The binder in this study covered a patch of the bacterial bleomycin resistance protein made of beta strands and neighbouring loops. The strands offered mostly hydrophobic side chains, while the loops added arginines, aspartates, tyrosines and a methionine.

The target sequence: MANLYRITPFMHVPDFEKALWFFTDVLGFELYFRTPNYAYVRREQAAFRILENMGDDGAPPGNRRFCYYIDVEDVDAIAEELAPKAPLLNDGDIYGPIDQMYGQRELMVVAPDGNLLVFGQDISKR

The starting design, a helical minibinder of 92 residues: MRYRLIRRFLRRMLRLGYRLLDTRRGRREFKRELEREFRETRREIEDREEKRELKKAFDQVYKQLKRVIGKDSRQANMVLNQLQMLIYYFRR

A model of the two together, with the target as the first chain:
């Protein structure tokens, strides 16, 4: 029996309530637990720990340059689901799906904090 | 090692991307550097199949860059992710 079953990366965000709204209201993640500045959100096997980080001691707020790659079975279904949500985001924050030469069909979504979420479907055979 | 020159090109562009893509001026400079590095790498490659693969990679990055060049810096992560995935793809 496998012991390790999921990774739940921390996502550091400068605006906690905006990030929580993005995951729940835009991306359809379920809120499992929250405090005033921390949340655990999950959708199927994908989960994140959202942590408020306003920056201090010279550190910048959030971790804005990270990419979180979410492997999916059907990226076109995700794109259809998210299409009516696009007006809630900035122009260009949702892009794709597109076929990349490296064998992934990708839908890219920029979170409000600047972190990138990629929903990727493997379309190549190994 | 196959595709060494393509990986070198992509790694150079990734390093520049981390430095330049946060500002509109930097994104324009990145575009110029991408074009220059592509031409230089293409001249150095002799193999026709490798030139074709370089062109495909360049075209995908260039298309994504043009889409974000006039937008805010948050969307620059799309270019950075693409570069990282391409470096992995050409590891063989």
């Amino acid at each position: 029996m496998a012991n390790l079953y999921r990774i739940t990366p921390f996502m550091h965000v400068p605006d906690f309530e905006k990030a929580l709204w993005f995951f729940t209201d835009v991306l359809g993640f379920e809120l499992y637990f929250r405090t005033p500045n921390y949340a655990y959100v999950r959708r199927e096997q994908a989960a994140f720990r959202i942590l408020e980080n306003m920056g201090d001691d010279g550190a910048p707020p959030g971790n804005r340059r990270f990419c979180y790659y979410i492997d999916v079975e059907d990226v076109d279904a995700i794109a259809e689901e998210l299409a009516p949500k696009a007006p809630l985001l900035n122009d260009g924050d949702i892009y794709g799906p597109i076929d990349q030469m490296y064998g992934q069909r990708e839908l890219m979504v920029v979170a409000p904090d600047g972190n990138l979420l990629v929903f990727g479907q493997d379309i190549s055979k190994r | 090692m196959r595709y060494r020159l393509i990986r070198r090109f992509l790694r150079r562009m990734l390093r520049l991307g981390y430095r330049l893509l946060d500002t509109r001026r930097g994104r324009r400079e990145f575009k110029r550097e991408l074009e220059r590095e592509f031409r230089e790498t293409r001249r150095e490659i002799e193999d026709r199949e490798e030139k074709r693969e370089l062109k495909k990679a360049f075209d995908q990055v260039y298309k994504q860059l043009k889409r974000v060049i006039g937008k805010d810096s948050r969307q620059a992560n799309m270019v950075l992710n693409q570069l990282q995935m391409l470096i992995y793809y050409f590891r063989r």

Binder helices 3 and 4 made most of the contacts, running from target M101 and Y102, across Y95 and M108, to the loop holding D91 and D93. Binder D22 formed salt bridges with target R64 and R65. A script chose the mutations, building each mutant from the best design so far, called the incumbent. All structures and effects described here are a model's predictions, plausible but never measured.

## Mutant 1: E53->R/Y89->M

For the binder in complex with the target, E53->R/Y89->M was predicted to be an affinity-neutral change. Binder position 53, on helix 3, only grazed target M101 with either charge. On helix 4, methionine lay against target M101 and Y102 just as Y89 had, suggesting that this contact did not require an aromatic ring. The starting design remained the incumbent.

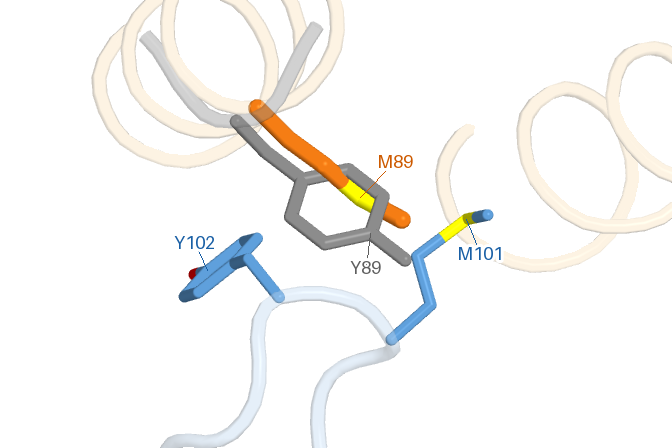
Y89->M beside target M101 and Y102, with the old side chain in gray, the new one in orange and target residues in blue. The close-ups each come from a single predicted structure, whose polar contacts are dashed; the text goes by what most predictions agree on, which may be fewer bonds.

## Mutant 2: K63->G/Q75->H/M85->K

Carrying K63->G/Q75->H/M85->K, the binder was expected to attach about as firmly as before. Position 63 stayed at the fringe of target Y95. On helix 4, H75 kept glutamine's hydrogen bond to target D93 and traded a backbone bond to D91 for one to G92. Binder K85 added a hydrogen bond to target Y102 and a salt bridge to E106. These polar contacts may only have offset the cost of shedding water or of putting glycine in a helix, and the mutations were not kept.

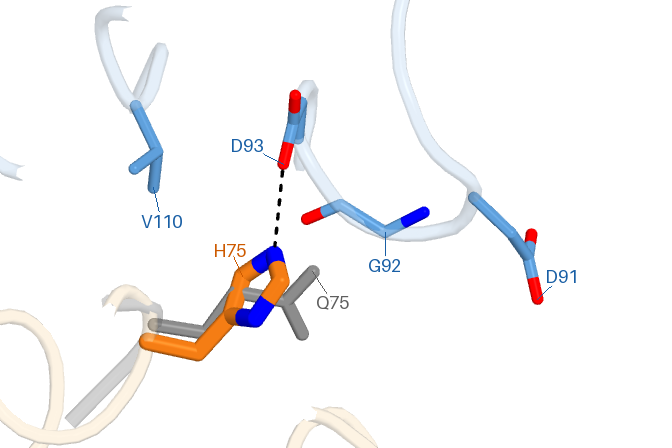
Q75->H with target D91, G92, D93 and V110.

## Mutant 3: Y18->V

Modelled in complex with the target, the Y18->V mutant seemed no different as a binder. This helix 1 residue hydrogen-bonded to target R65 through its own backbone, which valine could do equally well. The incumbent kept its tyrosine.

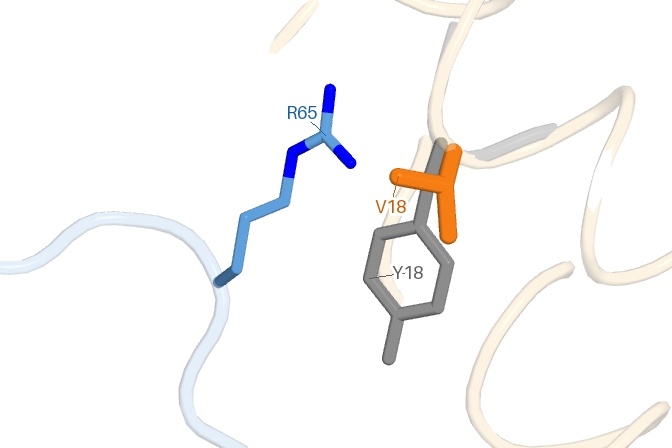
Y18->V beside target R65.

## Mutant 4: N77->F

N77->F weakened predicted binding and was dropped. From helix 4, asparagine had hydrogen-bonded to the backbone of target R64 and G114. Phenylalanine rested against target R65, F66, C67 and L116, but its ring could not replace those bonds. Farther away, binder Q60 lost its bond to target D99, so the bulkier residue may also have disturbed the seating of helix 3.

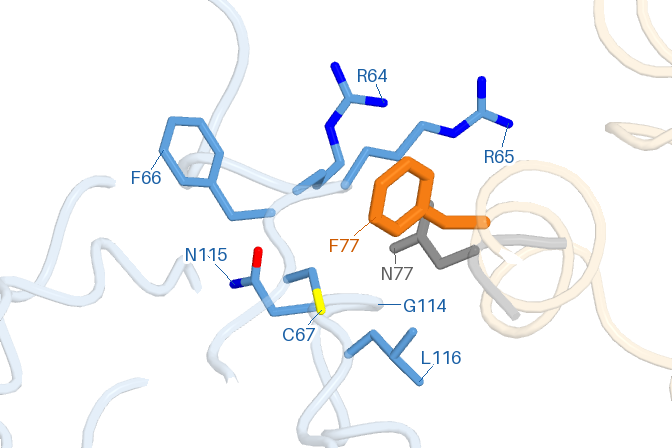
N77->F among target R64, R65, F66, C67, G114 and L116.

## Mutant 5: K56->E

Set against the incumbent, the K56->E mutant was computed to be an equivalent binder and was not adopted. Lysine and glutamate both leaned on target M101 from helix 3. That contact probably used the carbon stretch of the side chain, leaving the charge at its tip unimportant.

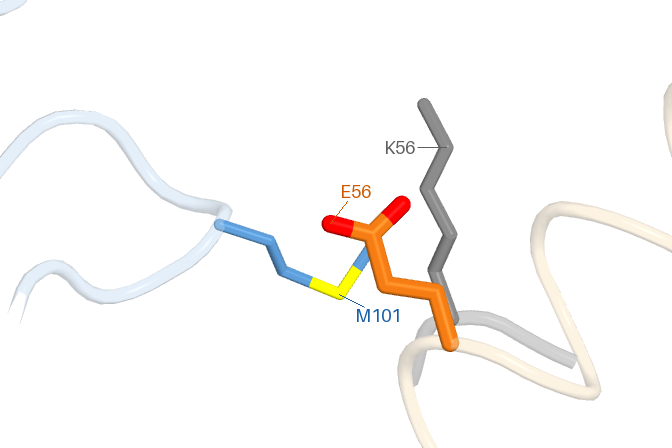
K56->E beside target M101.

## Mutant 6: S73->Q/R74->F/L86->W

S73->Q/R74->F/L86->W was predicted to reduce affinity greatly, and the model could not place this mutant reliably. All three sites lay on helix 4. S73 had no lasting contact, but R74 had formed a salt bridge with target D93 and a hydrogen bond to the A111 backbone, while L86 had nestled against target M101 and Y102. Lost charge pairing or crowding by tryptophan could each have been responsible. The incumbent stood.

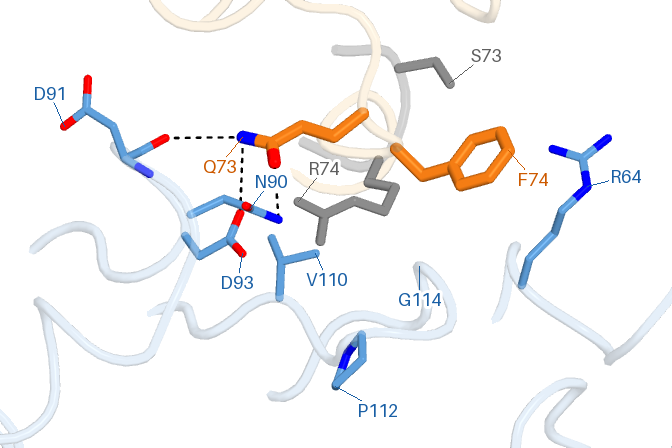
R74->F and S73->Q with target R64, N90, D91, D93, V110, P112 and G114.

## Mutant 7: E37->R

With E37->R, the binder was expected to attach more firmly. Neither residue at this helix 2 position made a sustained contact with the target, so the contacts did not explain the gain. An effect on the binder's own fold or overall charge was possible. This mutant became the incumbent.

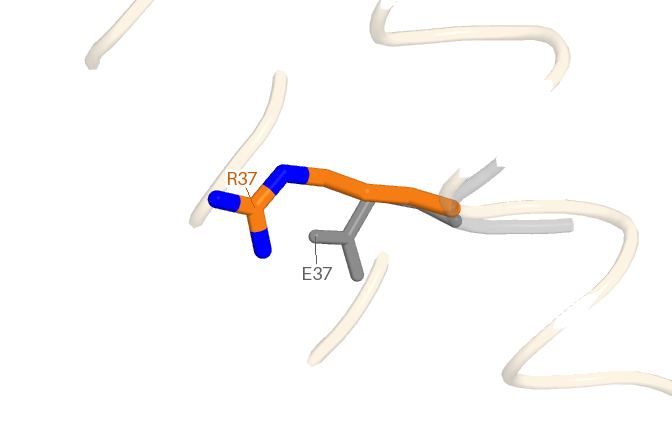
E37->R, with no target residue near enough to be drawn.

## Mutant 8: Q64->L/R67->H

Modelled with the target, the Q64->L/R67->H mutant appeared to be a stronger binder. Both helix 3 positions stayed against target Y95, where leucine offered a greasier partner for the ring. H67 also touched target G92 and gained hydrogen bonds to the backbone of G92 and I94, while binder N77 picked up one to the backbone of target F66. Either mutation could have driven the gain, and both were carried forward.

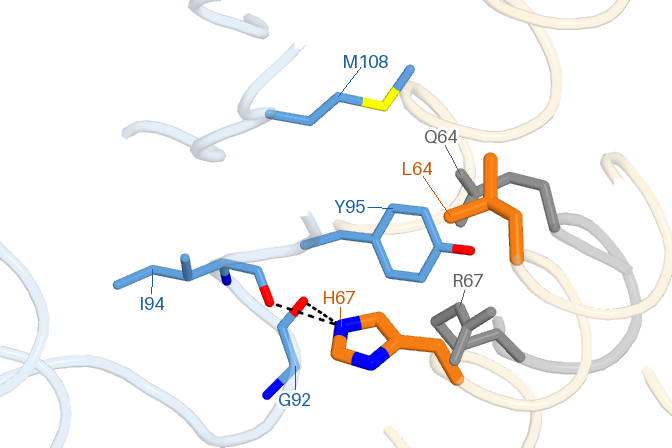
R67->H and Q64->L with target G92, I94, Y95 and M108.

## Mutant 9: A57->L/M85->F/L86->Y

A57->L/M85->F/L86->Y sharply weakened computed binding and was discarded. The larger residues did find new contacts: L57 with target M101, F85 with target Y69, and Y86 through a hydrogen bond to target Q100. However, position 86 let go of M101, and binder N77 lost touch with target L116. The added bulk may have shifted the binder out of a better overall fit.

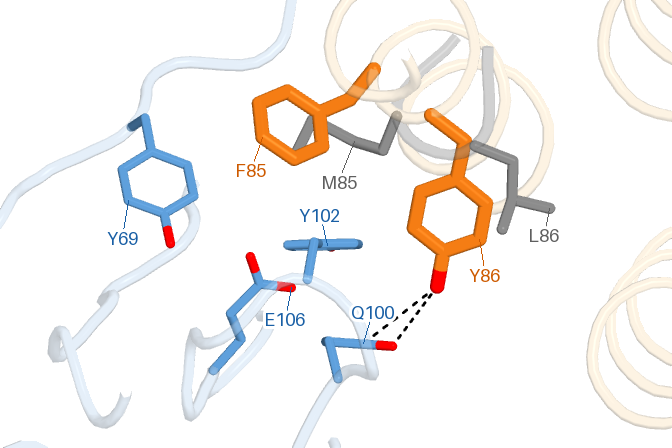
L86->Y and M85->F with target Y69, Q100, Y102 and E106, the old binder overlaid on the new pose.

## Mutant 10: L64->F/R74->E/Y89->A

Compared with the incumbent, L64->F/R74->E/Y89->A was a far weaker binder in the model and was not kept. E74 paired with target R64 but gave up arginine's bonds to target D93 and A111. F64 reached target I98 and M108 as well as Y95, whereas the short A89 lost target M101. Placing a negative charge near D93 was a plausible cause, though the other mutations may have contributed.

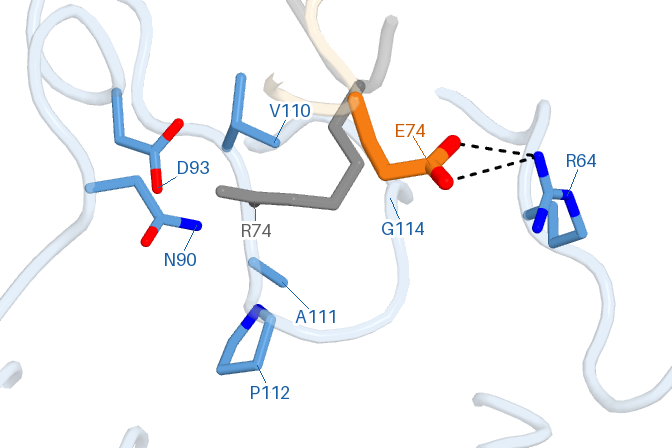
R74->E with target R64, N90, D93, V110, A111 and G114.

## Mutant 11: K71->T/R74->I

K71->T/R74->I was predicted to be a strongly affinity-reducing change, and no trustworthy bound arrangement emerged. In the incumbent, K71 lay against target D91 and G92 from the loop between helices 3 and 4. Threonine offered less reach there, and isoleucine could make neither the salt bridge nor the side-chain hydrogen bond of binder R74. Suspicion again fell on losing the arginine, and the incumbent stayed.

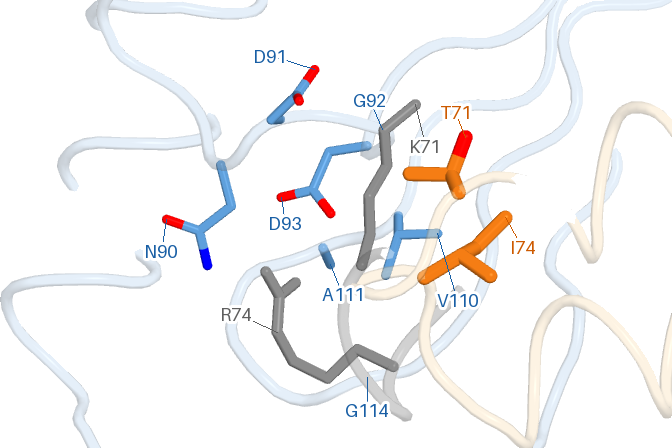
R74->I and K71->T laid onto the earlier design's pose, near target D91, G92, D93, V110 and A111.

## Mutant 12: E53->I/K56->N/L64->I

Carrying E53->I/K56->N/L64->I, the binder was expected to hold the target less firmly. The contacts gave no clear reason: positions 53 and 56 met target M101 as before, and I64 kept target Y95 while adding M108. Isoleucine and asparagine generally suit helices less well than the residues they replaced, so helix 3 may have suffered. None was retained.

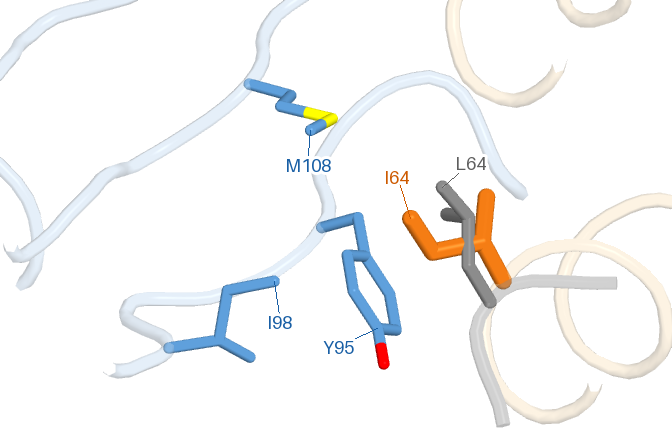
L64->I with target Y95, I98 and M108.

## Mutant 13: Q60->K/K71->N/M85->F

In the modelled complex, Q60->K/K71->N/M85->F seemed a weaker binder and was set aside. Binder Q60 had tied helix 3 to the backbone of target D99 and M101, and lysine lost both hydrogen bonds. N71 bonded to the backbone of target D91, F85 stayed on target Y102, and binder M78 slipped off target D93 and V110. Losing the glutamine amide, which can both donate and accept hydrogen bonds, was one likely cost.

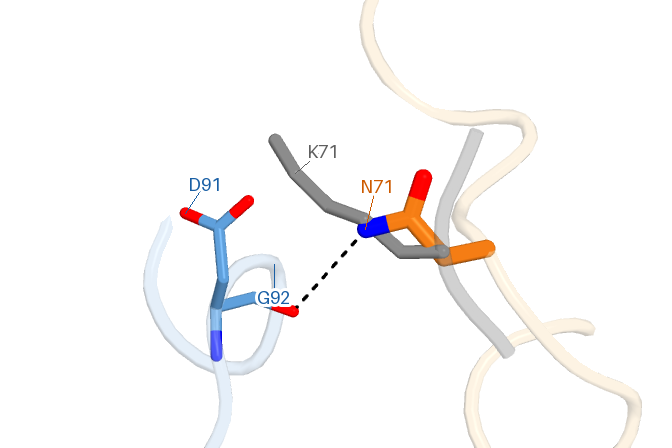
K71->N beside target D91 and G92.

## Mutant 14: H67->W/D72->S/M85->L

H67->W/D72->S/M85->L greatly weakened predicted binding, leaving the binder's placement uncertain. H67 had fitted closely against target G92, I94 and Y95, where tryptophan may have been too large. Binder M85 had touched target Y102, and D72, though it had no regular target partner, may have stabilized the start of helix 4. These possibilities could not be separated, and the mutant was dropped.

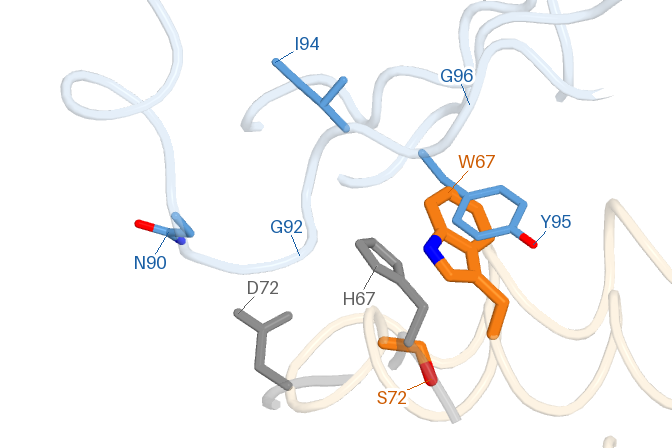
H67->W and D72->S laid onto the earlier design's pose, with target N90, G92, I94, Y95 and G96.

## Mutant 15: L64->D/K71->H

Set against the incumbent, L64->D/K71->H was computed to be a weaker binder and went no further. Aspartate lost leucine's contact with target Y95, as might be expected of a short, charged residue facing a hydrophobic surface. H71 no longer held target D91 and G92, and binder M78 again lost target D93 and V110.

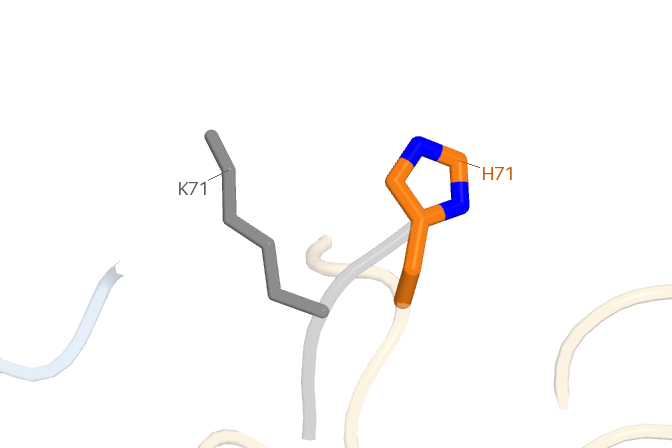
K71->H, with the old binder overlaid on the new pose and no target residue close enough to draw.

## Mutant 16: E53->L/K56->E/K71->L

E53->L/K56->E/K71->L was predicted to enhance affinity, and all three mutations entered the incumbent. The contacts changed little: L53 skimmed target M101, E56 rested on it, and L71 took over lysine's place against target D91 and G92. Binder K63 gained a contact with target I98. Since K56->E alone had been neutral in the starting design, the leucines were the likelier contributors, but neither was tested separately.

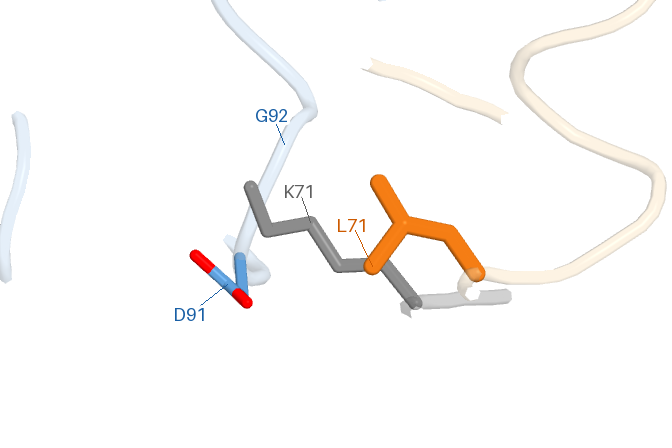
K71->L beside target D91 and G92.

## Mutant 17: L64->P/V68->I/N77->L

With L64->P/V68->I/N77->L, the binder was expected to attach less firmly, so the incumbent stood. Proline, which tends to distort helices, kept target Y95 but lost M108, and I68 only brushed target G92. L77 stayed against target R65 and L116 but lacked asparagine's hydrogen bond to the F66 backbone, echoing N77->F. Binder D22 also lost its salt bridge to target R64.

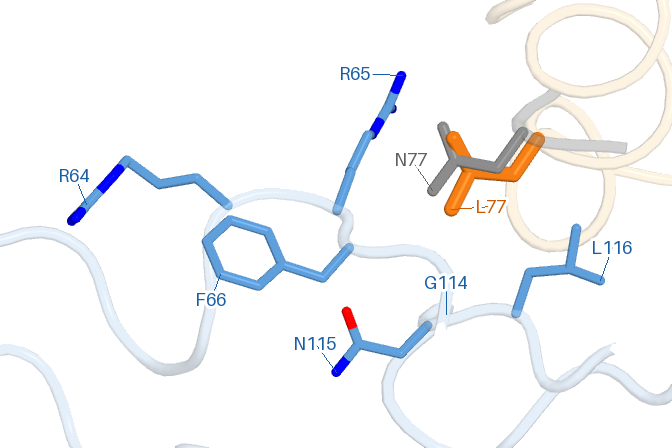
N77->L among target R64, R65, F66, G114, N115 and L116.

## Mutant 18: L86->A/Y89->L

Modelled on the target, L86->A/Y89->L appeared to be a much weaker binder and was rejected. L89 preserved tyrosine's contacts with target M101 and Y102, but A86 lost M101 and scarcely reached Y102. Because position 89 had earlier tolerated methionine, a gap left at position 86 was the more likely explanation.

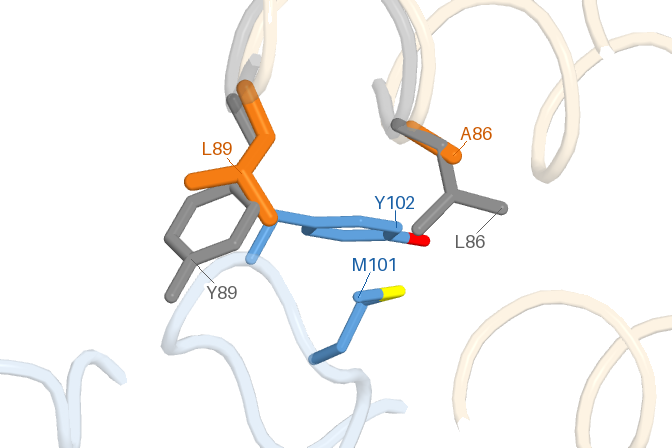
Y89->L and L86->A with target M101 and Y102.

## What this target wants from a binder

The best design was mutant 16, which combined E37->R/E53->L/K56->E/Q64->L/R67->H/K71->L and was predicted to bind far better than the start, with a confidently modelled interface.

Its sequence: MRYRLIRRFLRRMLRLGYRLLDTRRGRREFKRELERRFRETRREIEDREEKRLLKEAFDQVYKLLKHVIGLDSRQANMVLNQLQMLIYYFRR

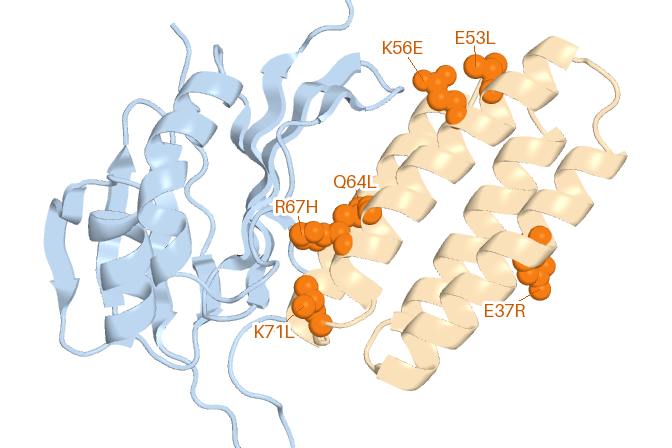
The final complex, with the target in pale blue, the binder in pale orange and side chains that differ from the start as orange spheres.

On helix 4, the predictions favored arginine at 74 to pair with target D93, asparagine at 77 to bond with the target backbone, and a medium-sized hydrophobic residue, leucine, at 86 against target M101 and Y102. Every mutant that replaced R74 or L86 fared far worse, although always with other mutations present. Only N77 was tested alone. Binder M78, N81, Q82 and F90 also lined the interface but were never varied.

On helix 3, they favored glutamine at 60 for backbone hydrogen bonds, with leucine at 64 and histidine at 67 around target Y95. Leucines at 53 and at loop position 71 came in together, and arginine at 37 helped for reasons the contacts did not reveal. Position 56 accepted either charge.

The predictions argued against trading the polar anchors for hydrophobic residues, enlarging or shrinking binder L86, and putting aspartate or proline at 64. Extra contacts alone were a poor guide, since several mutants gained them and still lost predicted affinity.